Target, a ClbS/DfsB family four-helix bundle protein from Bacilli: MRTYESKEALIEAIQIASQKYLAEFAEIPETLKDHRIETVAKTPSENLAYQLGWLNLLLSWEEQEQRGLTVQTPAEGYKWNQLGALYQSFYQTYGQMSLESQLIALQDTLEKLLHWIDSLSEDELFLPQQRAWATTKAQWPLWKWIHINSVAPFTSFRTQIRKWKKACL

Starting nanobody binder, numbered sequentially: EVQLVESGGGLVQPGGSLRLSCAASGFRFSIYAMSWVRQAPGKGLEWVATIGIFGSRIDYVDSVKGRFTISRDNAKKSLYLQMNSLRAEDTAVYYCAKVEGDSYEIDYRGQGTLVTVSS

In silico complex, binder last:
Amino acid sequence: MRTYESKEALIEAIQIASQKYLAEFAEIPETLKDHRIETVAKTPSENLAYQLGWLNLLLSWEEQEQRGLTVQTPAEGYKWNQLGALYQSFYQTYGQMSLESQLIALQDTLEKLLHWIDSLSEDELFLPQQRAWATTKAQWPLWKWIHINSVAPFTSFRTQIRKWKKACL
Amino acid sequence: EVQLVESGGGLVQPGGSLRLSCAASGFRFSIYAMSWVRQAPGKGLEWVATIGIFGSRIDYVDSVKGRFTISRDNAKKSLYLQMNSLRAEDTAVYYCAKVEGDSYEIDYRGQGTLVTVSS
């Protein structure tokens, strides 16, 4: 059973969730981007780096396969049971940026994601086994790979950044 | 089919204001960045401004910064350019453009609207 009735519904859900998520960072000063509190696992910079890391990996898997390459998921040199190390690589890659630069990069990445989704047929989006990189025993169609890397984390990580803001601002 | 229809041009005195509109159809407007470009008589095209899909990531050519404001209304599938403090060098045909790809490449233009700034 699919969560979205159509491609249009998925696109709209991403736009709504991302707008709410992005807006949470508007009042966070750059000087606090790396400030950690005990009750929230991620700093503001790490929160954004996580989204950038996963969305860029998702788009990279698609780009590689469209070029005829065999894709290693989640990434070259990482297995699915090594996500802690993968997340550290996201923080190292994207955490050197200012918050403003991270927000710009995330909006650029979201535009690419939305253009990619718009280019997919309903069958490509909702049937399993439409991409080798997405095909596992779980039989996830592309919409689910997109959802877990967009709508879902934008919702849950929005909650975490709001908690951080309440303690620090 | 992508269609972009510009309006709002006219004759205005230096220092005056105009508001240009662009009505978009034939594509999913809300997910594409949009631009204004212009062409002065006998000149090539000049990029004027771009706005991202979230209504942020706004950028302008230096000559119009502080005077022009780009905006969009995704529900109305419309792009706008508020032009204040107009100068003679702003005289041009103005075109709305859909941005293609992940750069400021302009792939499609509307039919344009003429702005004439003259005493």

All structures and changes in binding reported here were predicted, not measured.

## Mutant 1

The binder substitutions were Arg28 to Lys, Phe54 to Ser and Arg57 to His. Arg28 had formed a salt bridge with target Asp118, Arg57 had paired with target Asp108 and Glu111, and Phe54 had rested against target Ser18, Gln19, Leu22, Gln107 and Leu110. The combination was expected to weaken the complex, so the starting design remained the running best. No reliable binding mode emerged, but losing an aromatic ring and a positive charge may have contributed.

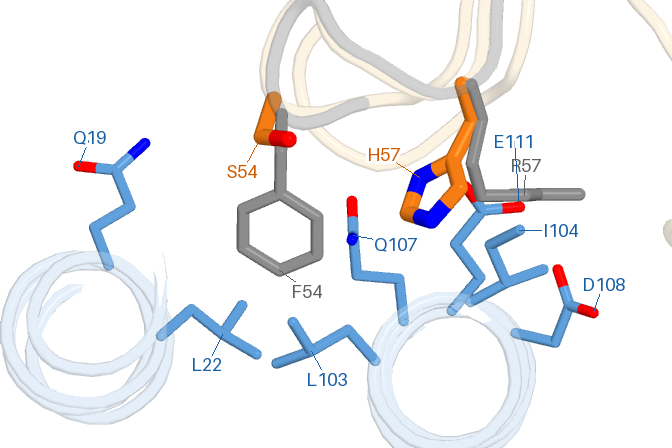
Phe54 to Ser and Arg57 to His overlaid on the earlier pose near target Leu22 and Asp108, with old side chains gray, new ones orange and target residues blue. These views use one predicted model apiece and draw its polar contacts as dashes; the description keeps to bonds found in a majority of the models.

## Mutant 2

Arg28 to Thr, Tyr32 to Asp and Phe54 to Tyr changed residues that had touched target Asp118, His115 and Leu22, respectively. With these in place, predicted binding was weaker than for the running best. The binder's placement was uncertain, though added negative charge may have suited this acidic surface poorly.

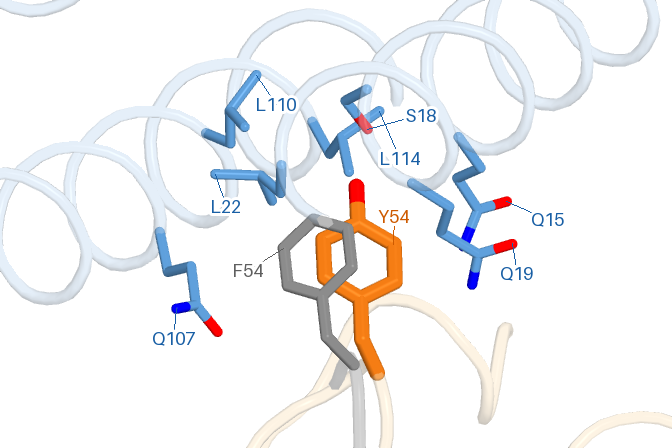
Phe54 to Tyr overlaid on the earlier pose near target Ser18 and Leu22.

## Mutant 3

Arg28 to Lys accompanied Ala33 to Ser and Gly101 to Ser. Arg28 had sat near the like-charged target Lys7, Ala33 had grazed target Glu111, and Gly101 had lacked a steady partner. Predicted affinity came out ahead, and this mutant became the running best. Lys28 formed salt bridges with target Glu8 and Asp118, Ser33 hydrogen-bonded to target Glu111, and Ser101 made no stable contact. The new polar pairings plausibly helped, although none was tested alone.

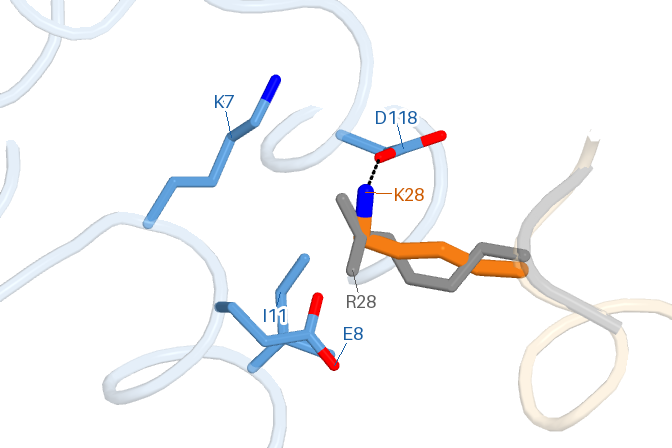
Arg28 to Lys beside target Lys7, Glu8, Ile11 and Asp118.

## Mutant 4

Ser30 to Leu, Ile53 to Asn and Val99 to Lys were combined. Ser30 had hydrogen-bonded to target Gln15, while Ile53 had leaned on target Glu111 and Val99 had brushed it. The substitutions were expected to weaken the complex greatly. The new contacts were unresolved, but leucine lacks the hydroxyl that lets serine pair with an amide.

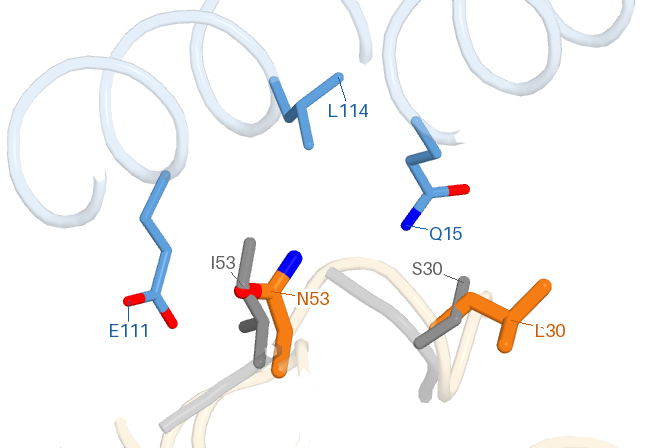
Ile53 to Asn and Ser30 to Leu near target Gln15, Glu111 and Leu114.

## Mutant 5

This mutant carried Tyr32 to Phe, Ser33 to Thr and Ser101 to Asp. Tyr32 had lain against target His115, Ser33 had bonded to target Glu111, and Ser101 had been unengaged. Modelled binding was far weaker than for the running best. No dependable structure resulted, so repulsion between binder Asp101 and target Glu111 was only a possibility.

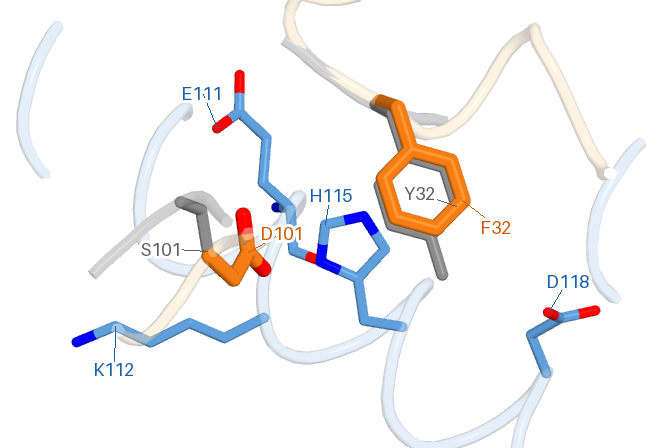
Ser101 to Asp and Tyr32 to Phe near target Glu111 and His115.

## Mutant 6

Ser30 to Tyr, Tyr32 to Leu and Ser33 to Asn altered the CDR1 loop's partners for target Gln15, His115 and Glu111, respectively. Computed affinity fell far behind the running best. The geometry was uncertain, but larger residues may not have fitted where the serines had made hydrogen bonds.

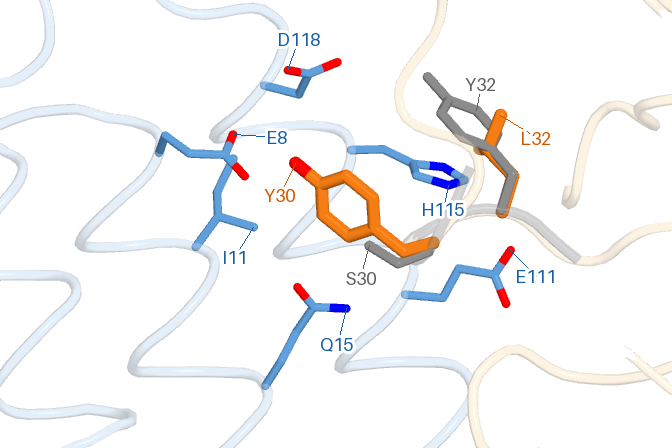
Ser30 to Tyr and Tyr32 to Leu overlaid on the earlier pose near target Gln15 and His115.

## Mutant 7

Ile31 to Leu came with Ile53 to Lys and Glu100 to Tyr. Ile31 had nestled against target Leu114, His115 and Asp118, Ile53 had contacted target Glu111, and Glu100 had skimmed target His115. The set was expected to destabilize the complex severely. The binder could not be placed reliably; disturbed packing at the isoleucine sites was one possible cause.

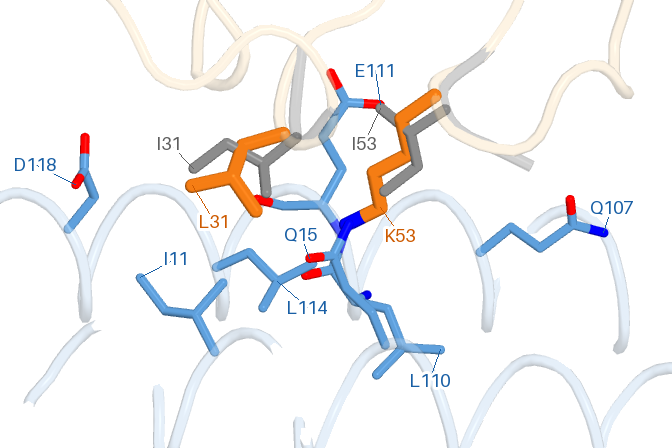
Ile31 to Leu and Ile53 to Lys overlaid on the earlier pose near target Glu111 and Leu114.

## Mutant 8

The substitutions were Ser30 to Gln, Ile31 to Asn and Asp102 to Trp. Ser30 had bonded to target Gln15, Ile31 had covered target Leu114, and Asp102 had made no lasting contact. With these in place, predicted binding was much weaker than for the running best. Contacts could not be assigned, though polar asparagine would probably cover a leucine poorly.

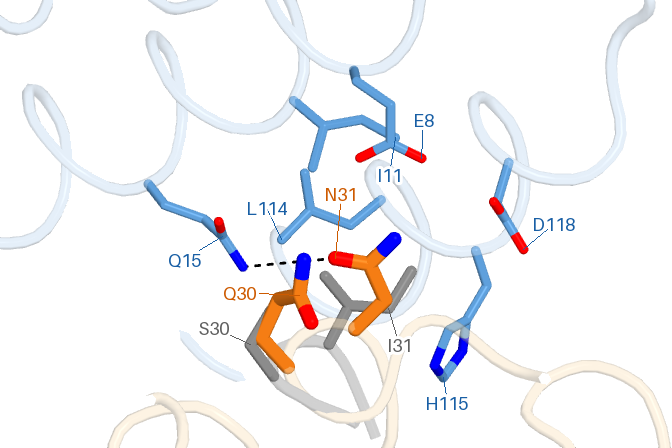
Ile31 to Asn and Ser30 to Gln near target Gln15, Leu114 and His115.

## Mutant 9

Lys28 to His, Phe54 to Tyr and Arg57 to Tyr were introduced. Lys28 had paired with target Glu8 and Asp118, Phe54 had touched target Leu22 and Leu110, and Arg57 had paired with target Asp108. Predicted affinity came out far behind the running best. No clear pose was obtained, perhaps because both salt-bridging side chains were gone.

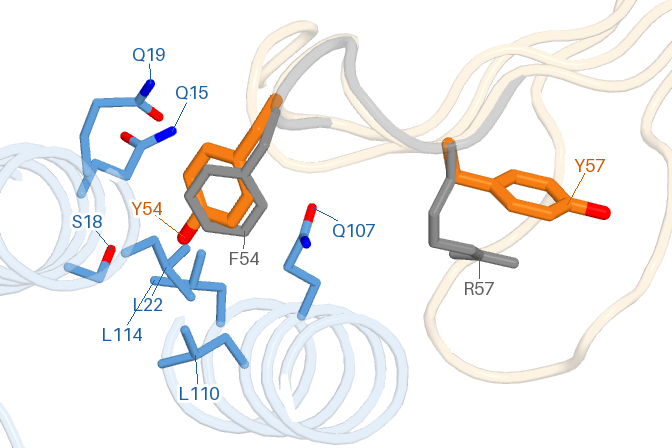
Phe54 to Tyr and Arg57 to Tyr overlaid on the earlier pose near target Leu22 and Gln107.

## Mutant 10

Lys28 to Arg accompanied Ser56 to Thr and Tyr104 to Arg. Lys28 had bridged target Glu8 and Asp118, Ser56 had hydrogen-bonded to target Gln107, and binder Tyr104 had lacked a steady partner. The substitutions were expected to strengthen the complex and were carried forward. Arg28 kept both salt bridges despite approaching target Lys7, Thr56 kept the hydrogen bond, and Arg104 remained unengaged. These contacts did not explain the gain.

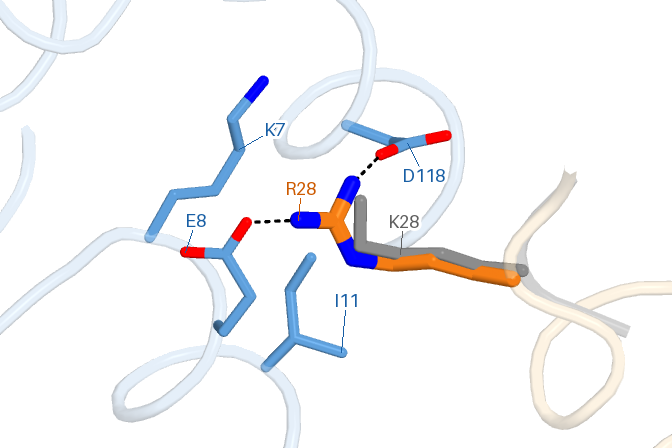
Lys28 to Arg beside target Lys7, Glu8, Ile11 and Asp118.

## Mutant 11

This mutant combined Phe54 to Tyr, Val99 to Leu and Asp102 to Ile. Phe54 had occupied the patch around target Leu22, Val99 had grazed target Glu111, and Asp102 had by now settled against target Lys112. Predicted binding was stronger than for the running best, which this mutant replaced.

Tyr54 retained the ring's packing and added a hydrogen bond to target Ser18. Leu99 and Ile102 made no steady contacts, while binder Ser101 shifted from target Glu111 to His115. The hydroxyl plausibly helped, suggesting that mutants 2 and 9 had suffered from their other substitutions.

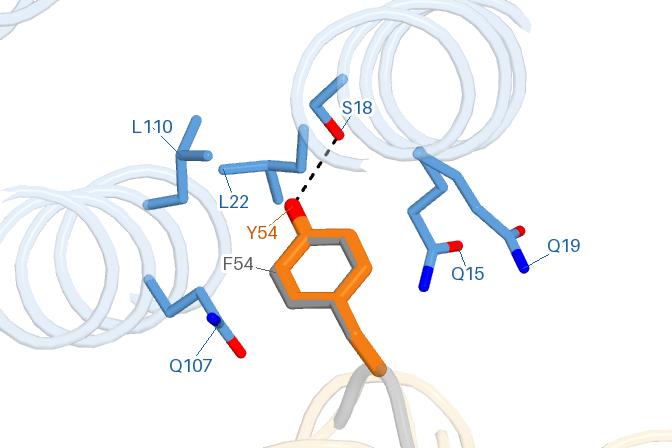
Phe54 to Tyr among target Ser18, Gln19, Leu22, Gln107 and Leu110.

## Mutant 12

Ser30 to Asn, Tyr54 to Ala and Arg57 to Tyr replaced polar partners of target Gln15, Ser18 and Asp108, respectively. Computed affinity trailed the running best by a wide margin. No trustworthy arrangement emerged, but alanine probably left the aromatic site unfilled, and tyrosine could not supply arginine's charge.

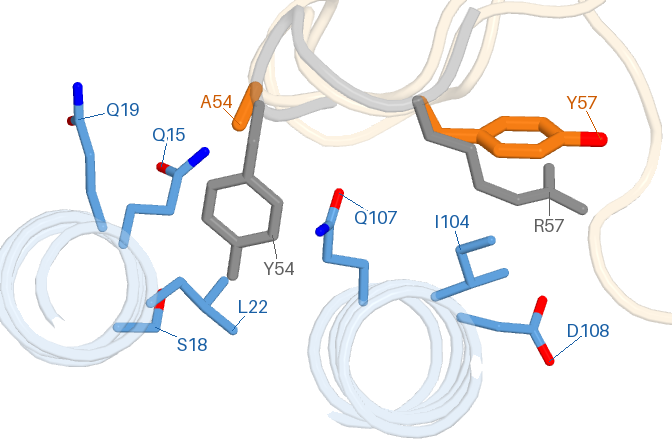
Tyr54 to Ala and Arg57 to Tyr near target Ser18, Leu22 and Asp108.

## Mutant 13

Ser33 to Thr and Ile53 to Val changed two neighbours of target Glu111, and Tyr54 to Phe changed the partner of target Ser18. Together they were expected to weaken the complex. Thr33 and Val53 preserved their contacts, whereas Phe54 lost target Ser18 and Gln19, and binder Ser30 lost a hydrogen bond to target Gln15. This suggested that the tyrosine hydroxyl helped to anchor the ring.

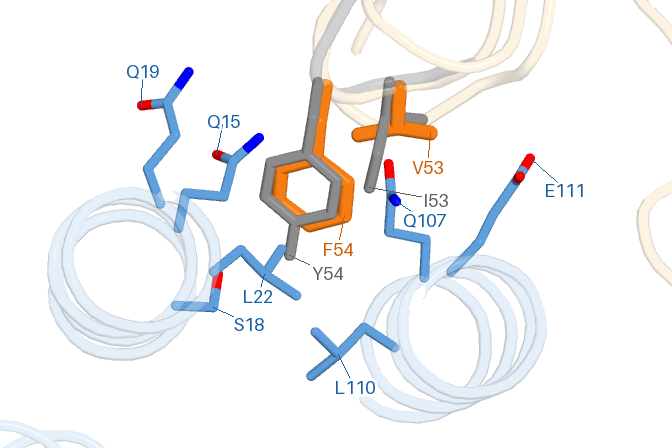
Tyr54 to Phe and Ile53 to Val near target Ser18 and Glu111.

## Mutant 14

The substitutions were Arg28 to Ile, Tyr32 to Arg and Ser33 to Ala. Arg28 had bridged target Glu8 and Asp118, Tyr32 had rested on target His115, and Ser33 had bonded to target Glu111. With these in place, modelled binding was far weaker than for the running best. All three new residues made only glancing contact, so CDR1 had probably lost much of its grip.

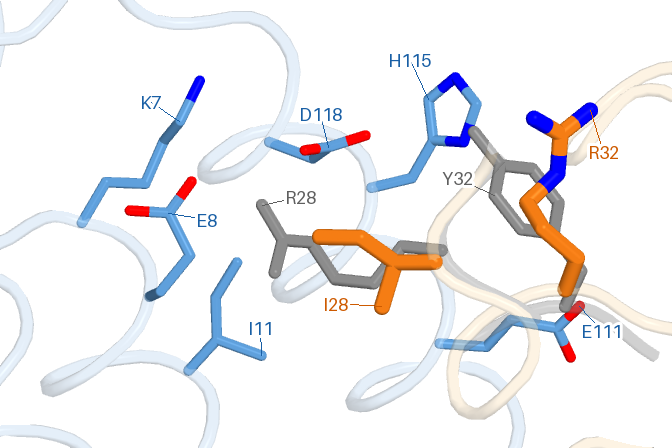
Arg28 to Ile and Tyr32 to Arg near target Glu8, His115 and Asp118.

## Mutant 15

Ile53 to Thr, Tyr54 to Met and Arg57 to Tyr altered the CDR2 partners of target Glu111, Ser18 and Asp108, respectively. Predicted affinity came out far behind the running best. Thr53 still touched target Glu111, but Met54 reached only target Gln15 and Gln19. Tyr57 lay against target Leu103, Ile104 and Gln107, which apparently did not offset the lost salt bridge and ring packing at binder position 54.

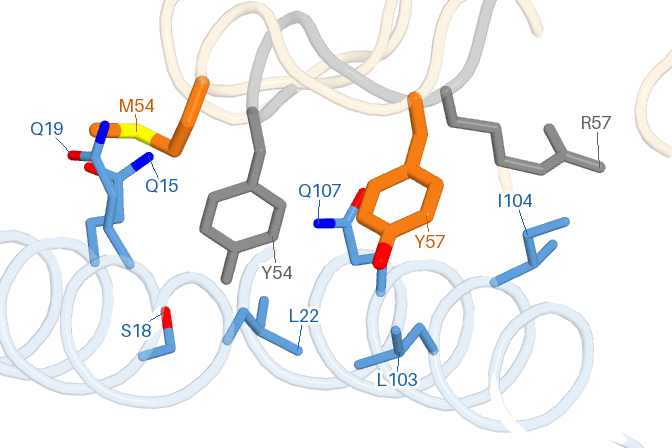
Tyr54 to Met and Arg57 to Tyr near target Gln19, Leu22 and Ile104.

## Mutant 16

Tyr54 to Phe, Thr56 to Ser and Ser101 to Gly changed residues hydrogen-bonded to target Ser18, Gln107 and His115, respectively. They were expected to weaken the complex. Phe54 kept its packing, Ser56 kept its bond, and binder Ile102 gained contact with target Lys112, but Gly101 scarcely reached target His115. The hydrogen bonds lost at binder positions 54 and 101 were the likeliest cost.

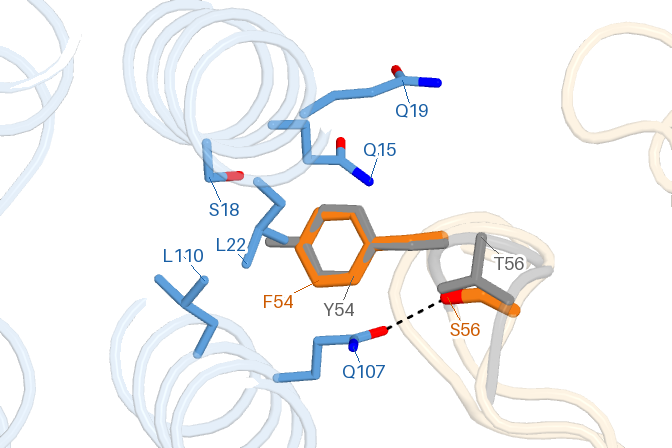
Tyr54 to Phe and Thr56 to Ser near target Ser18 and Gln107.

## Mutant 17

Arg28 to Thr came with Gly55 to Ser and Glu100 to Asp. Only Arg28 had held steady contacts, with target Glu8, Ile11 and Asp118. Predicted binding was much weaker than for the running best. Thr28 merely brushed target Asp118, and the other two stayed unengaged. This pointed to the lost salt bridges, although altered loop shape could not be excluded.

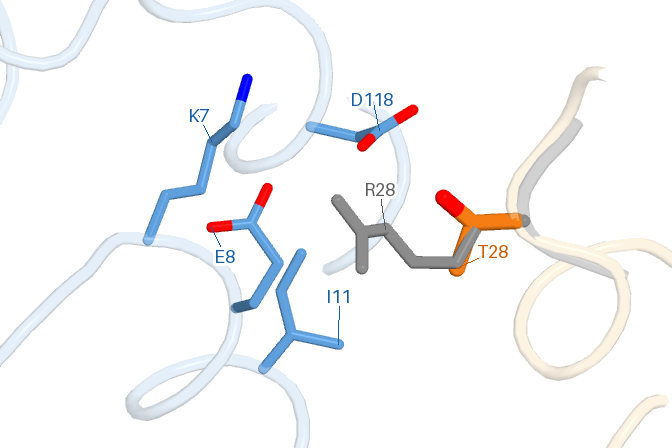
Arg28 to Thr beside target Glu8, Ile11 and Asp118.

## Mutant 18

Arg28 to Leu and Arg57 to Ser replaced the residues paired with target Glu8, Asp118 and Asp108, while Ser101 to Asn replaced a partner of target His115. Computed affinity fell far behind the running best. The binding mode was undetermined, but neither neutral replacement could have maintained arginine's salt bridges.

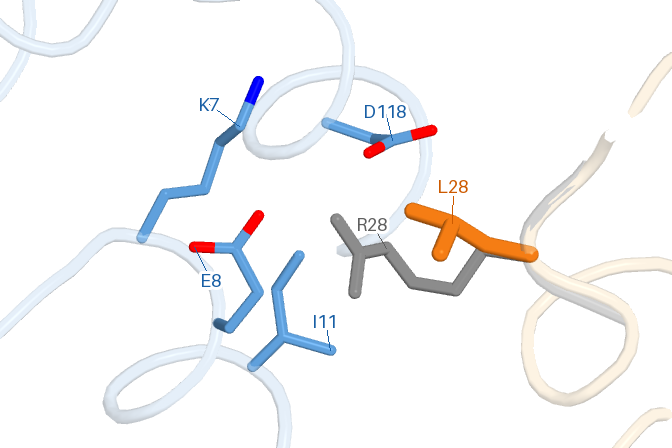
Arg28 to Leu overlaid on the earlier pose near target Glu8 and Asp118.

## Final design and target preferences

Mutant 11 was the overall best, with predicted binding far stronger than at the start and a confidently modelled interface. It carried Ala33 to Ser, Phe54 to Tyr, Ser56 to Thr, Val99 to Leu, Gly101 to Ser, Asp102 to Ile and Tyr104 to Arg.

Final sequence: EVQLVESGGGLVQPGGSLRLSCAASGFRFSIYSMSWVRQAPGKGLEWVATIGIYGTRIDYVDSVKGRFTISRDNAKKSLYLQMNSLRAEDTAVYYCAKLESISREIDYRGQGTLVTVSS

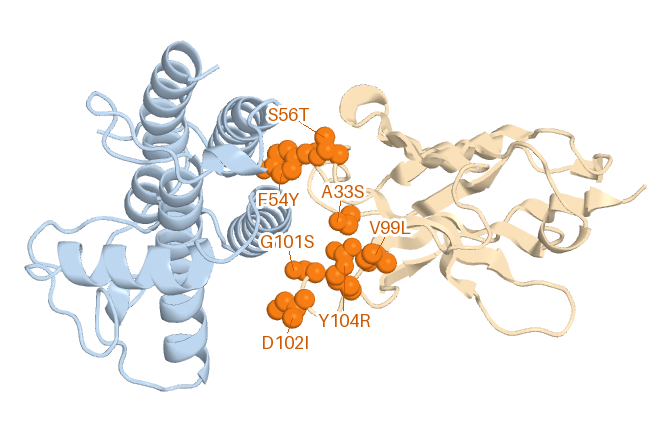
The final complex, with the target pale blue, the binder pale orange and side chains differing from the start as orange spheres.

Because substitutions came in groups, individual preferences remained inferences. The predictions favored positive side chains at binder positions 28 (Arg or Lys, facing target Glu8 and Asp118) and 57 (Arg, facing target Asp108). They also favored Tyr54, whose ring covered target Leu22 and Leu110 while bonding to target Ser18. Binder Ile31, Tyr32 and Ile53 supplied further packing along the target helix from Glu111 to Asp118. Small hydroxyl-bearing residues suited binder positions 30, 33, 56 and 101, opposite target Gln15, Glu111, Gln107 and His115, respectively. The predictions disfavored combinations that neutralized binder position 28 or 57, removed the ring or hydroxyl of Tyr54, enlarged Ser30, or replaced Ile31, Tyr32 or Ile53.